The target is a DUF2442 domain-containing protein from a Betaproteobacteria bacterium.

Target sequence: MSEQNEIKLTEEMLAKAAAAGEKELERPRAIAVRYNAERVRLVIALVSGAMLDIPLPMTERLANASERERSVMALAPFGLGTHWPLIDEDLYVPRLVERYTASVIGLAAS

Starting minibinder: SRLEKLIELLNDPNSTKEELAEEIEKLLEEMRETGDTRMQVVLFRARMDLGPSIPPDEVEEVKAYLRDILN

Modelled complex:
């Protein structure tokens, strides 16, 4: 009789996911992303209308990537992240926004 | 089911970020036809944080986030 357990778990999952998903969709999300190779910068246009222009985050895969690999980018679903298909790398946009703004304003954490 | 397998991994202190990411991707593939959009957002958010260079304490934060929703 696992049907009822799965149904109950699924219903609770959907209820909790609805709340969590709404919160995620209210956070900074991208509508466009670009790589500026001349300055080695990641440029993100946010749903809010703000633009984030930051140094390319140097993860292991991005640090070792060619300029062409870095330049081939796509938006992740819902604008939650930036995806580099040639190196299978993803970065979560709200975290980039948080890290960049904390760095600019002197680590005002929380 | 894939959901049960993901929950098993979330409760396993020894599961790796690679195991988690793979199972999340499989679940997202299953959900493409019938999944709730808000659940998909949750899973994509979690998947984005399981990149190659994530430190162990951030993996535990992702696990805790998902456990709170799925358990």
């Amino acid at each position: 009789m696992s049907e009822q357990n799965e149904i109950k778990l699924t219903e609770e999952m959907l209820a909790k996911a609805a709340a969590a998903g709404e919160k995620e969709l209210e956070r900074p999300r991208a509508i466009a992303v670009r790589y500026n190779a001349e300055r080695v910068r990641l440029v993100i246009a946010l749903v809010s209308g703000a633009m984030l222009d930051i140094p390319l985050p140097m993860t292991e895969r991005l640090a070792n990537a060619s300029e062409r690999e870095r330049s081939v980018m796509a938006l992740a679903p819902f604008g939650l992240g930036t995806h580099w298909p040639l190196i299978d790398e993803d970065l979560y946009v709200p975290r980039l926004v948080e890290r960049y703004t904390a760095s600019v304003i002197g680590l005002a954490a929380s | 089911s894939r959901l049960e397998k993901l929950i098993e991994l979330l409760n396993d202190p020894n599961s790796t970020k690679e195991e988690l990411a793979e199972e999340i991707e499989k679940l997202l593939e299953e959900m493409r036809e019938t999944g709730d959009t808000r659940m998909q957002v949750v899973l994509f958010r979690a998947r984005m944080d399981l990149g190659p260079s994530i430190p162990p304490d951030e993996v535990e934060e992702v696990k805790a986030y998902l456990r709170d929703i799925l358990n």

Every structure and binding outcome here is a computed prediction, not a laboratory measurement.

How does binding change with aspartate in place of the binder's Glu4 and tyrosine in place of its Arg47?

Prediction: It weakens. Glu4, in the first helix, only grazes the target's Glu6, and Arg47, in the third, only grazes its Asp90. The variant has no reliable pose, and such light contacts don't explain why. The starting sequence remains the working design.

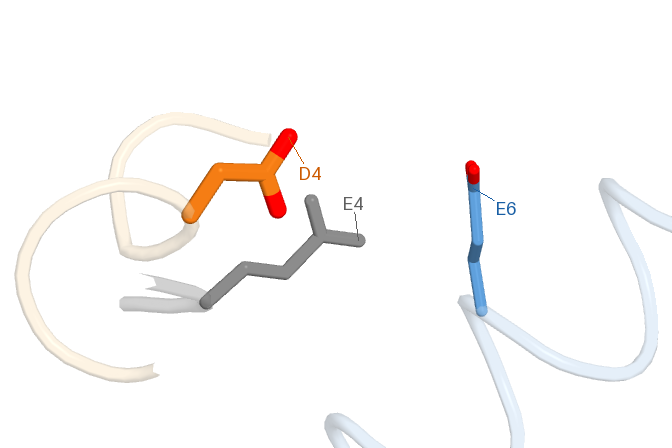
Aspartate in place of Glu4 near the target's Glu6, with the old side chain gray, the new one orange and target residues blue. Throughout, dashed lines are the polar contacts of just the one model drawn; the discussion ignores those that don't recur across predictions.

Would lysine in place of Asp49, glycine in place of Ser53 and phenylalanine in place of Ile69 tighten or loosen the grip?

Prediction: Loosen it greatly, leaving no dependable pose. Asp49 forms a salt bridge with the target's Arg95, which lysine would repel. Ile69 rests against the target's Lys16, Ala17 and Ala20, where a ring may not fit, while Ser53 hardly makes contact. All three swaps are dropped.

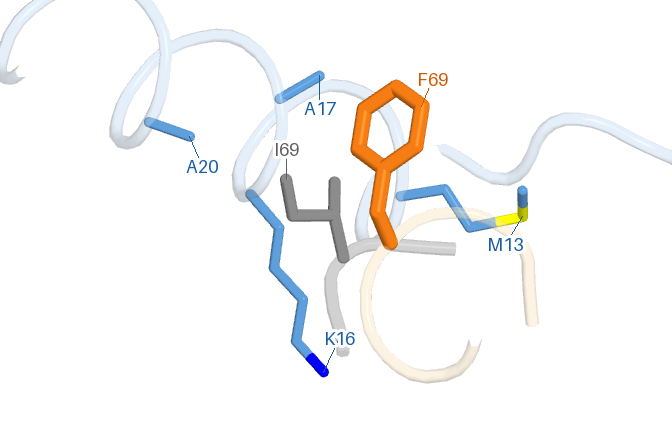
Phenylalanine in place of Ile69, with the target's Met13, Lys16, Ala17 and Ala20.

Isoleucine in place of Val41: good idea or bad idea for binding?

Prediction: Good idea, affinity rises sharply. Both side chains reach from the third helix to the target's Gly21, Glu24, Leu25 and Phe78, and the extra carbon probably fills this largely nonpolar pocket better. Nearby, the binder's Arg38 gains a salt bridge to the target's Glu11 and a backbone hydrogen bond to its Ala18. Ile41 joins the working design.

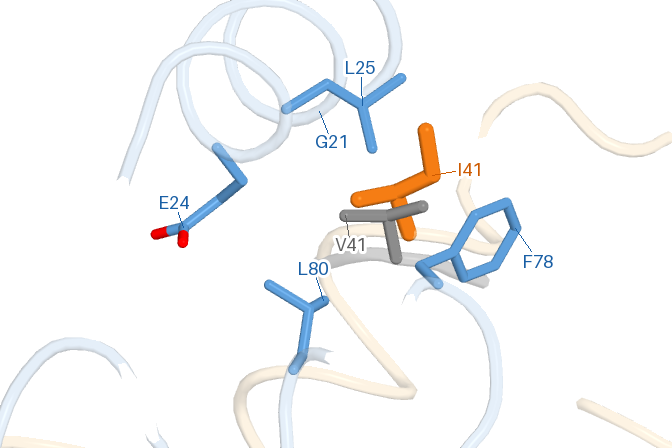
Isoleucine in place of Val41 among the target's Gly21, Glu24, Leu25 and Phe78.

What does lysine in place of Asp36 do to binding?

Prediction: It erodes it badly, and no convincing pose emerges. This loop aspartate only brushes the target's Leu14, so its contact hardly accounts for the loss. Reversing the charge may unsettle the loop that also carries the binder's Arg38. Asp36 stays.

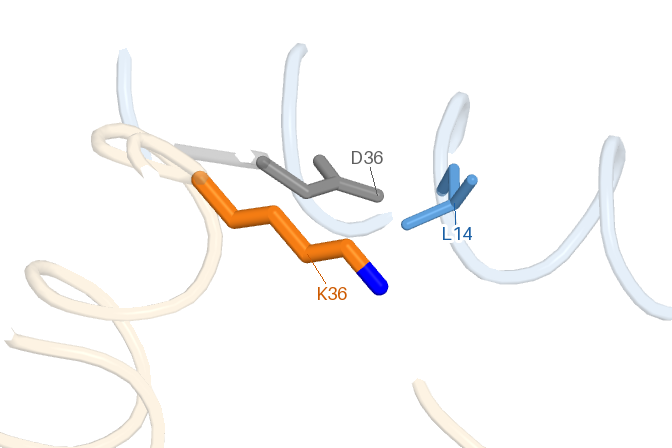
Lysine in place of Asp36 near the target's Leu14.

Is the grip tighter or looser with tryptophan in place of Arg38 and tyrosines in place of Gln40 and Ile41?

Prediction: Far looser, with no trustworthy pose. Tryptophan cannot keep Arg38's salt bridge to the target's Glu11, and Gln40 and Ile41 both already lean on the target's Phe78. Three large rings so close together may crowd the interface. None is kept.

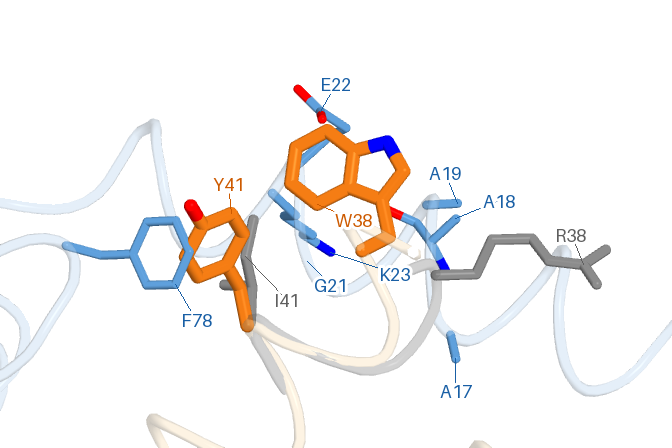
Tryptophan in place of Arg38 and tyrosine in place of Ile41, overlaid on the earlier pose near the target's Ala18, Gly21 and Phe78.

Is glutamate in place of Asp36 a good or bad move for binding?

Prediction: A bad one; binding drops. The longer side chain settles against the target's Leu14, but the binder's Arg38 loses its own contact there, along with its salt bridge and backbone hydrogen bond. Length seems to matter in this loop even when charge is preserved, so aspartate stays.

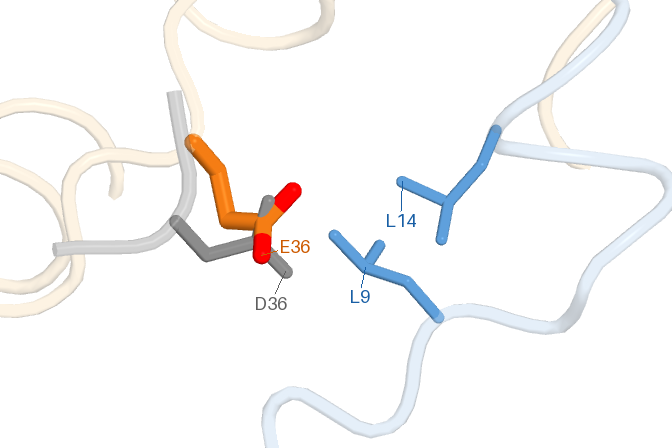
Glutamate in place of Asp36, with the target's Leu9 and Leu14.

How does binding respond to arginine in place of Glu4, histidine in place of Met48 and methionine in place of Asp49?

Prediction: It gets a boost. Arg4 forms a salt bridge with the target's Glu6, where glutamate had no steady contact. His48 keeps methionine's contacts with the target's Ala76, Gly81 and Asp90, reaches Tyr92 and hydrogen bonds to Asp90. Met49 still lies against the target's Tyr92 but gives up the bridge to Arg95. The credit can't be divided, and all three carry forward.

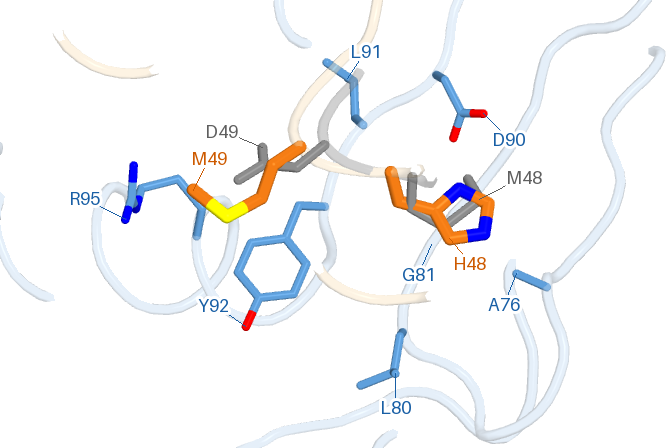
Histidine in place of Met48 and methionine in place of Asp49, near the target's Asp90, Tyr92 and Arg95.

Would phenylalanine in place of Ile41 and threonine in place of Gly51 firm up or relax the hold?

Prediction: Relax it a great deal. Phe41 keeps isoleucine's partners and adds the target's Leu80, while Thr51, in a loop, meets the target's Asp90 and Leu91. However, the binder's Arg4 loses its salt bridge and Arg38 its backbone hydrogen bond. The added bulk may shift the binder's seating, and both swaps are discarded.

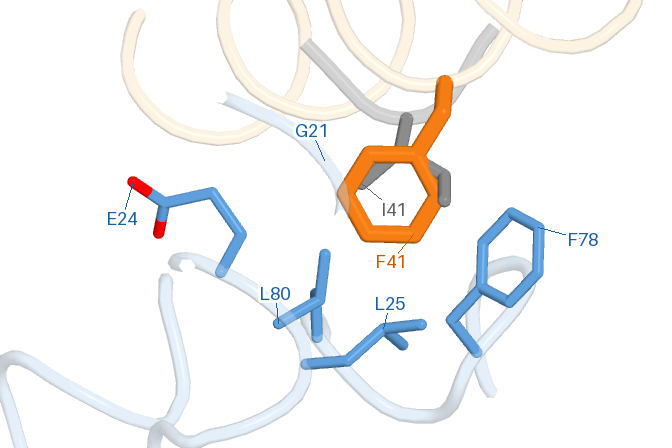
Phenylalanine in place of Ile41 beside the target's Gly21, Leu25, Phe78 and Leu80.

Tryptophan in place of Arg45: good or bad for binding?

Prediction: Bad; binding falls steeply. Arg45, on the third helix, lies against the target's Glu24 and Tyr92 and forms a salt bridge with Glu24. Tryptophan touches both and hydrogen bonds to Tyr92, but has no charge. The bridge appears to be worth keeping, even with the target's positive Arg27 close by. Arginine stays.

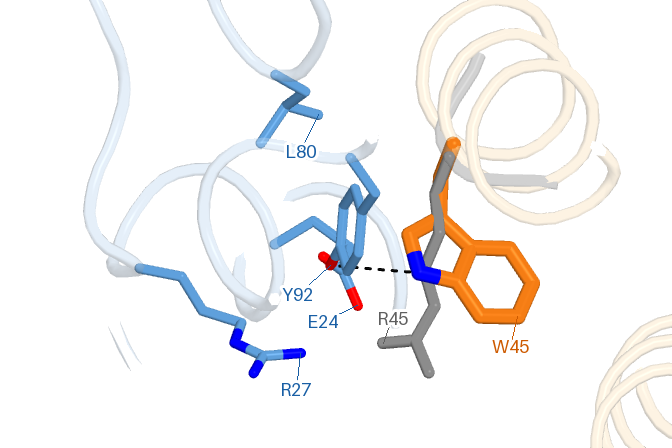
Tryptophan in place of Arg45, with the target's Glu24, Arg27 and Tyr92.

What happens to binding with lysine in place of Phe44, valine in place of Arg45 and glutamine in place of Ser53?

Prediction: It erodes severely. Phe44 covers the target's Pro77 and Phe78, whereas lysine just skims Pro77. Val45 forfeits the bridge to the target's Glu24, and Gln53 loses serine's hydrogen bond to its Glu89. Any of these losses could contribute, and the working design is unchanged.

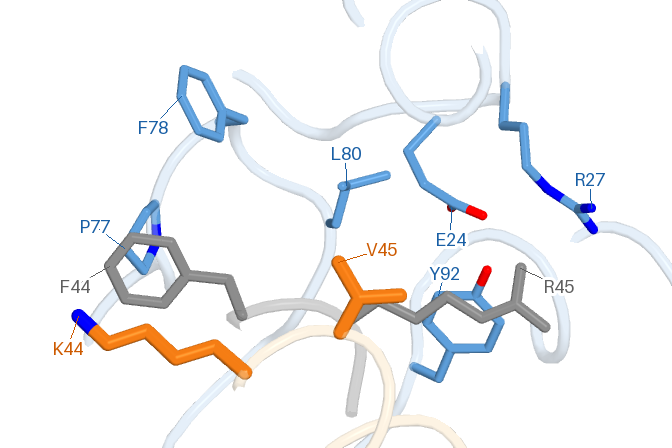
Lysine in place of Phe44 and valine in place of Arg45, near the target's Glu24, Pro77, Phe78 and Tyr92.

Do lysine in place of Glu58, proline in place of Glu61 and isoleucine in place of Asp68 tighten or loosen the grip?

Prediction: They loosen it drastically, and no credible pose remains. In the binder's fourth helix, Glu58 pairs with the target's Arg95 and Arg99, Glu61 pairs with Arg95, and Asp68 makes a backbone hydrogen bond with Lys16. Lysine would face like charges, and proline may disrupt the helix. These swaps are set aside.

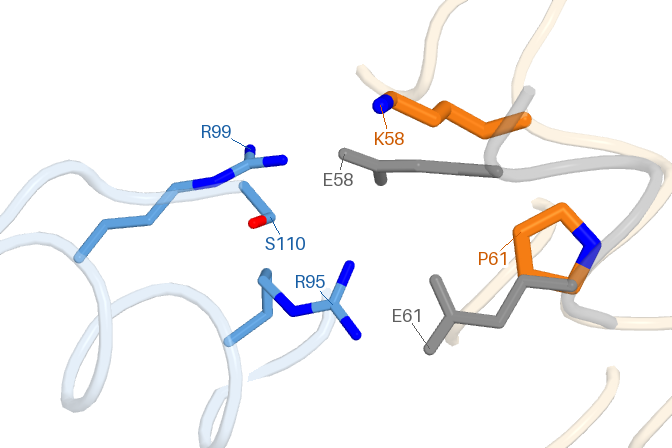
Lysine in place of Glu58 and proline in place of Glu61, overlaid on the earlier pose by the target's Arg95 and Arg99.

Aspartate in place of Arg2 and glutamine in place of Asn71: good idea or bad idea?

Prediction: Good idea, affinity rises. Arg2 has no steady partner, but Asp2 hydrogen bonds to the backbone of the target's Ile7, despite sitting against its negative Glu6. The binder's Leu3 adds a backbone hydrogen bond to the same residue, while Arg4 and Arg38 lose their salt bridges. Gln71, like asparagine, scarcely reaches the target's Lys16. The gain plausibly comes from the newly anchored N-terminus, though neither swap is tested alone. Both enter the working design.

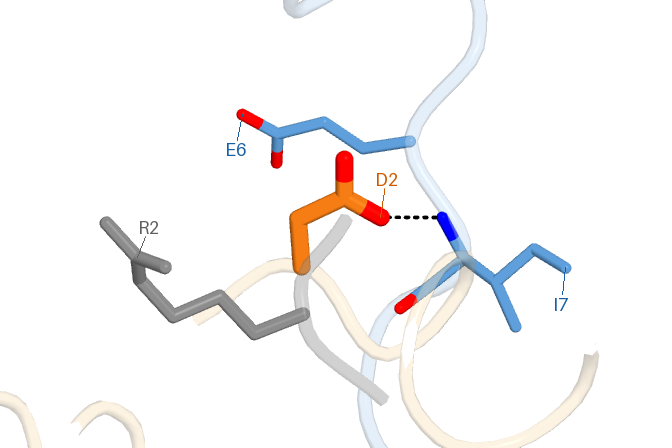
Aspartate in place of Arg2 beside the target's Glu6 and Ile7.

How do valine in place of Leu10, lysine in place of Asp36 and glutamate in place of Phe44 change binding?

Prediction: They weaken it greatly. Position 10, in the first helix, has no steady target contact either way. Lys36 reaches the target's Leu9, and Glu44 puts a charge against its nonpolar Pro77 and Phe78, probably a poor match. The binder's Asp2 and Leu3 also lose their hydrogen bonds to the target's Ile7. Nothing carries forward.

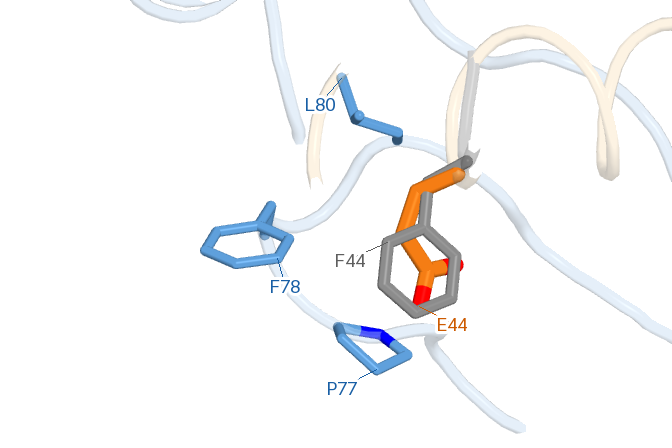
Glutamate in place of Phe44, with the target's Pro77, Phe78 and Leu80.

Would alanine in place of the binder's Ile7, tryptophan in place of Arg38 and glutamate in place of His48 strengthen or slacken the hold?

Prediction: Slacken it considerably. Alanine all but loses contact with the target's own Ile7. Trp38 spreads over the target's helix from Ala17 to Leu25 and onto Phe78, and Glu48 trades the hydrogen bond to the target's Asp90 for a bridge to Arg95. Meanwhile the binder's Phe44 leaves the target's Pro77 and Phe78, so the new contacts may come at the expense of better ones. The swaps are dropped.

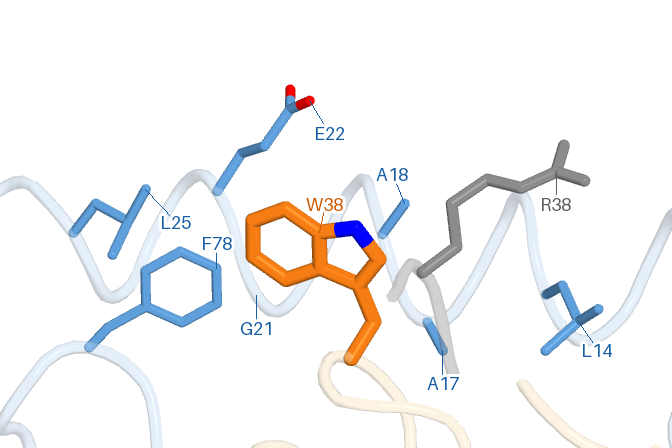
Tryptophan in place of Arg38 near the target's Ala17, Ala18, Gly21, Leu25 and Phe78.

Is phenylalanine in place of Ser53 good or bad news for binding?

Prediction: Bad news; binding drops sharply. This loop serine touches the target's Thr59 and hydrogen bonds to its Glu89. The ring reaches the target's Pro57, Thr59, Leu91 and Arg99 but cannot make that bond, and the binder's Phe44 slips off the target's Phe78. A small polar residue seems to suit the spot, and serine stays.

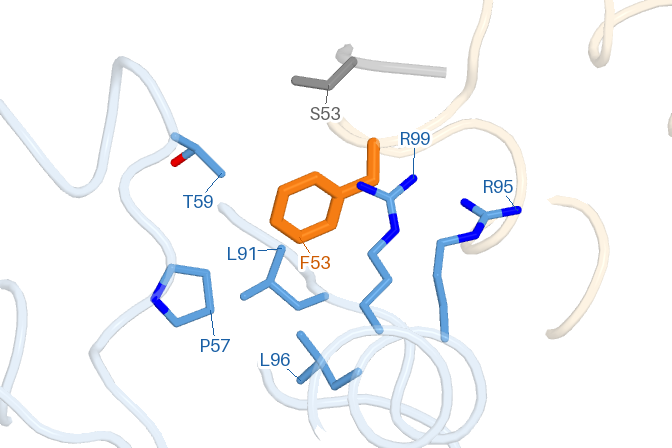
Phenylalanine in place of Ser53, with the old binder overlaid on the new pose, near the target's Pro57, Thr59, Leu91 and Arg99.

What is the effect of arginine in place of Asp2 and phenylalanines in place of Ile41 and Met49?

Prediction: Binding erodes badly, with no reliable pose. Arg2 reverses a swap that accompanied the hydrogen bonds to the target's Ile7. The rings may be too bulky for the pocket by the target's Gly21 and for methionine's spot against its Tyr92. The working design stands.

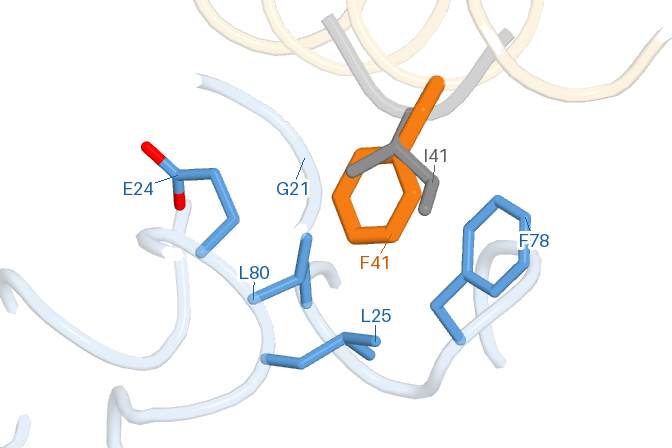
Phenylalanine in place of Ile41 among the target's Gly21, Glu24, Leu25 and Phe78.

Would aspartate in place of Glu25 tighten or loosen the grip?

Prediction: Loosen it. Neither residue, in the binder's second helix, has a steady target contact, and the interface says little about the loss. Aspartate is generally less comfortable in helices, so the cost may lie in the binder's fold. Glutamate stays.

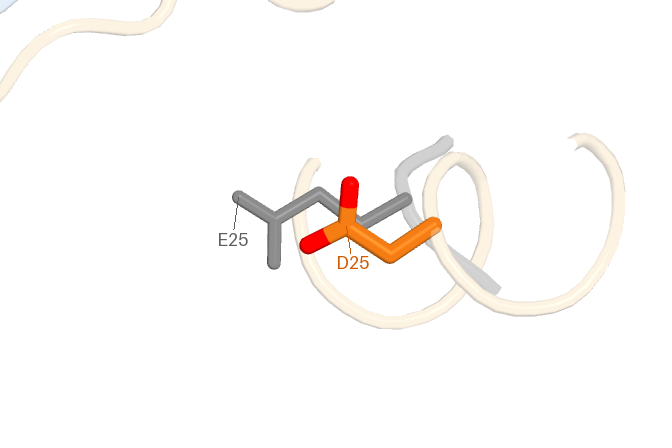
Aspartate in place of Glu25, with no target residue close enough to draw.

Lysine in place of Asp36 and glutamate in place of Phe44, with Leu10 left alone: good idea or bad idea?

Prediction: Bad idea; binding drops. Lys36 again meets the target's Leu9, and Glu44 again sits on its nonpolar Pro77 and Phe78. The loss is smaller than in the step that included Val10, suggesting that Leu10 helps indirectly, perhaps by supporting the first helix. The pair is not kept.

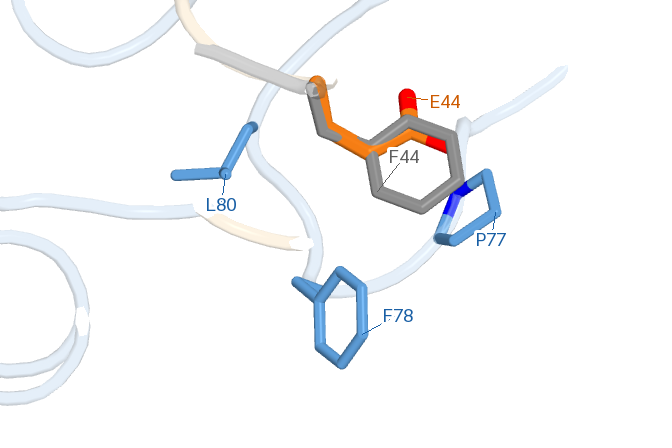
Glutamate in place of Phe44 beside the target's Pro77, Phe78 and Leu80.

How does binding fare with alanine in place of His48, glycine in place of Ser53 and phenylalanine in place of Glu58?

Prediction: It erodes heavily. Ala48 retains only the target's Tyr92 and loses the hydrogen bond to Asp90. Gly53 gives up the bond to the target's Glu89, and Phe58 abandons the bridges to its Arg95 and Arg99. The combined loss of polar partners is a likely cause, and none of the swaps is kept.

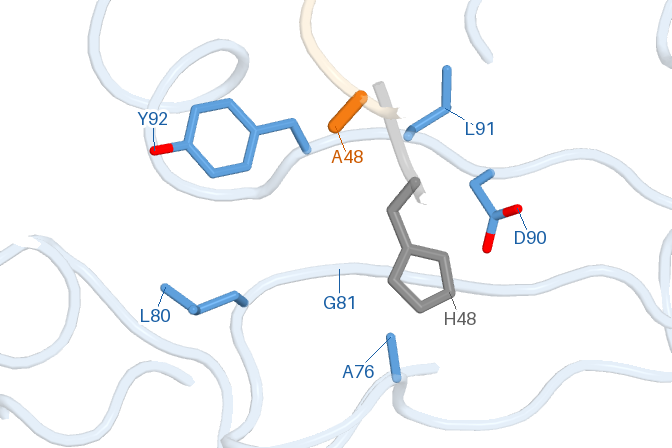
Alanine in place of His48, with the target's Ala76, Gly81, Asp90 and Tyr92.

The best design overall carries Asp2, Arg4, Ile41, His48, Met49 and Gln71. It has a confidently modelled interface and is predicted to bind far better than the starting design.

Final sequence: SDLRKLIELLNDPNSTKEELAEEIEKLLEEMRETGDTRMQIVLFRARHMLGPSIPPDEVEEVKAYLRDILQ

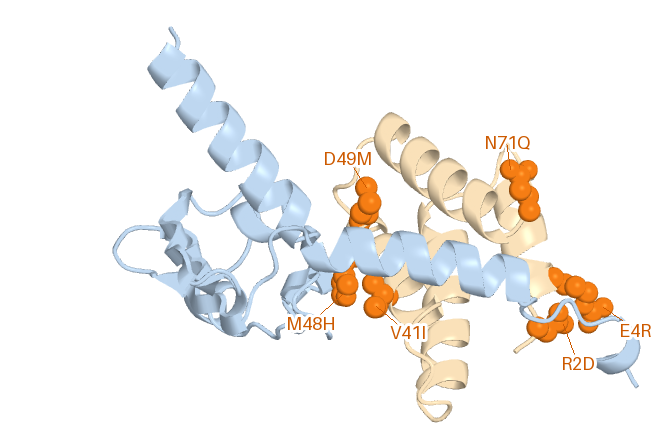
The final complex, with the target pale blue, the binder pale orange and side chains that differ from the start as orange spheres.

The predictions favor a binder whose third helix carries the interface. That means isoleucine at 41 in the pocket between the target's Gly21, Leu25 and Phe78, a nonpolar ring at 44 over its Pro77 and Phe78, and arginine at 45 paired with its Glu24. The favored design also has histidine at 48 hydrogen bonding to the target's Asp90 and methionine at 49 against its Tyr92, though these two are only introduced together.

Around that core, the predictions favor a small hydrogen bond donor at 53 for the target's Glu89, acidic residues at 58 and 61 facing its Arg95 and Arg99, and an N-terminus that hydrogen bonds to the backbone of its Ile7. The binder's Leu10, Glu25 and Asp36 appear worth keeping despite little or no direct contact. Avoid aromatic rings at 45 and 53, and be wary of rings at 38 and 41 or a charge at 44, which appear only in combinations with weaker predicted binding.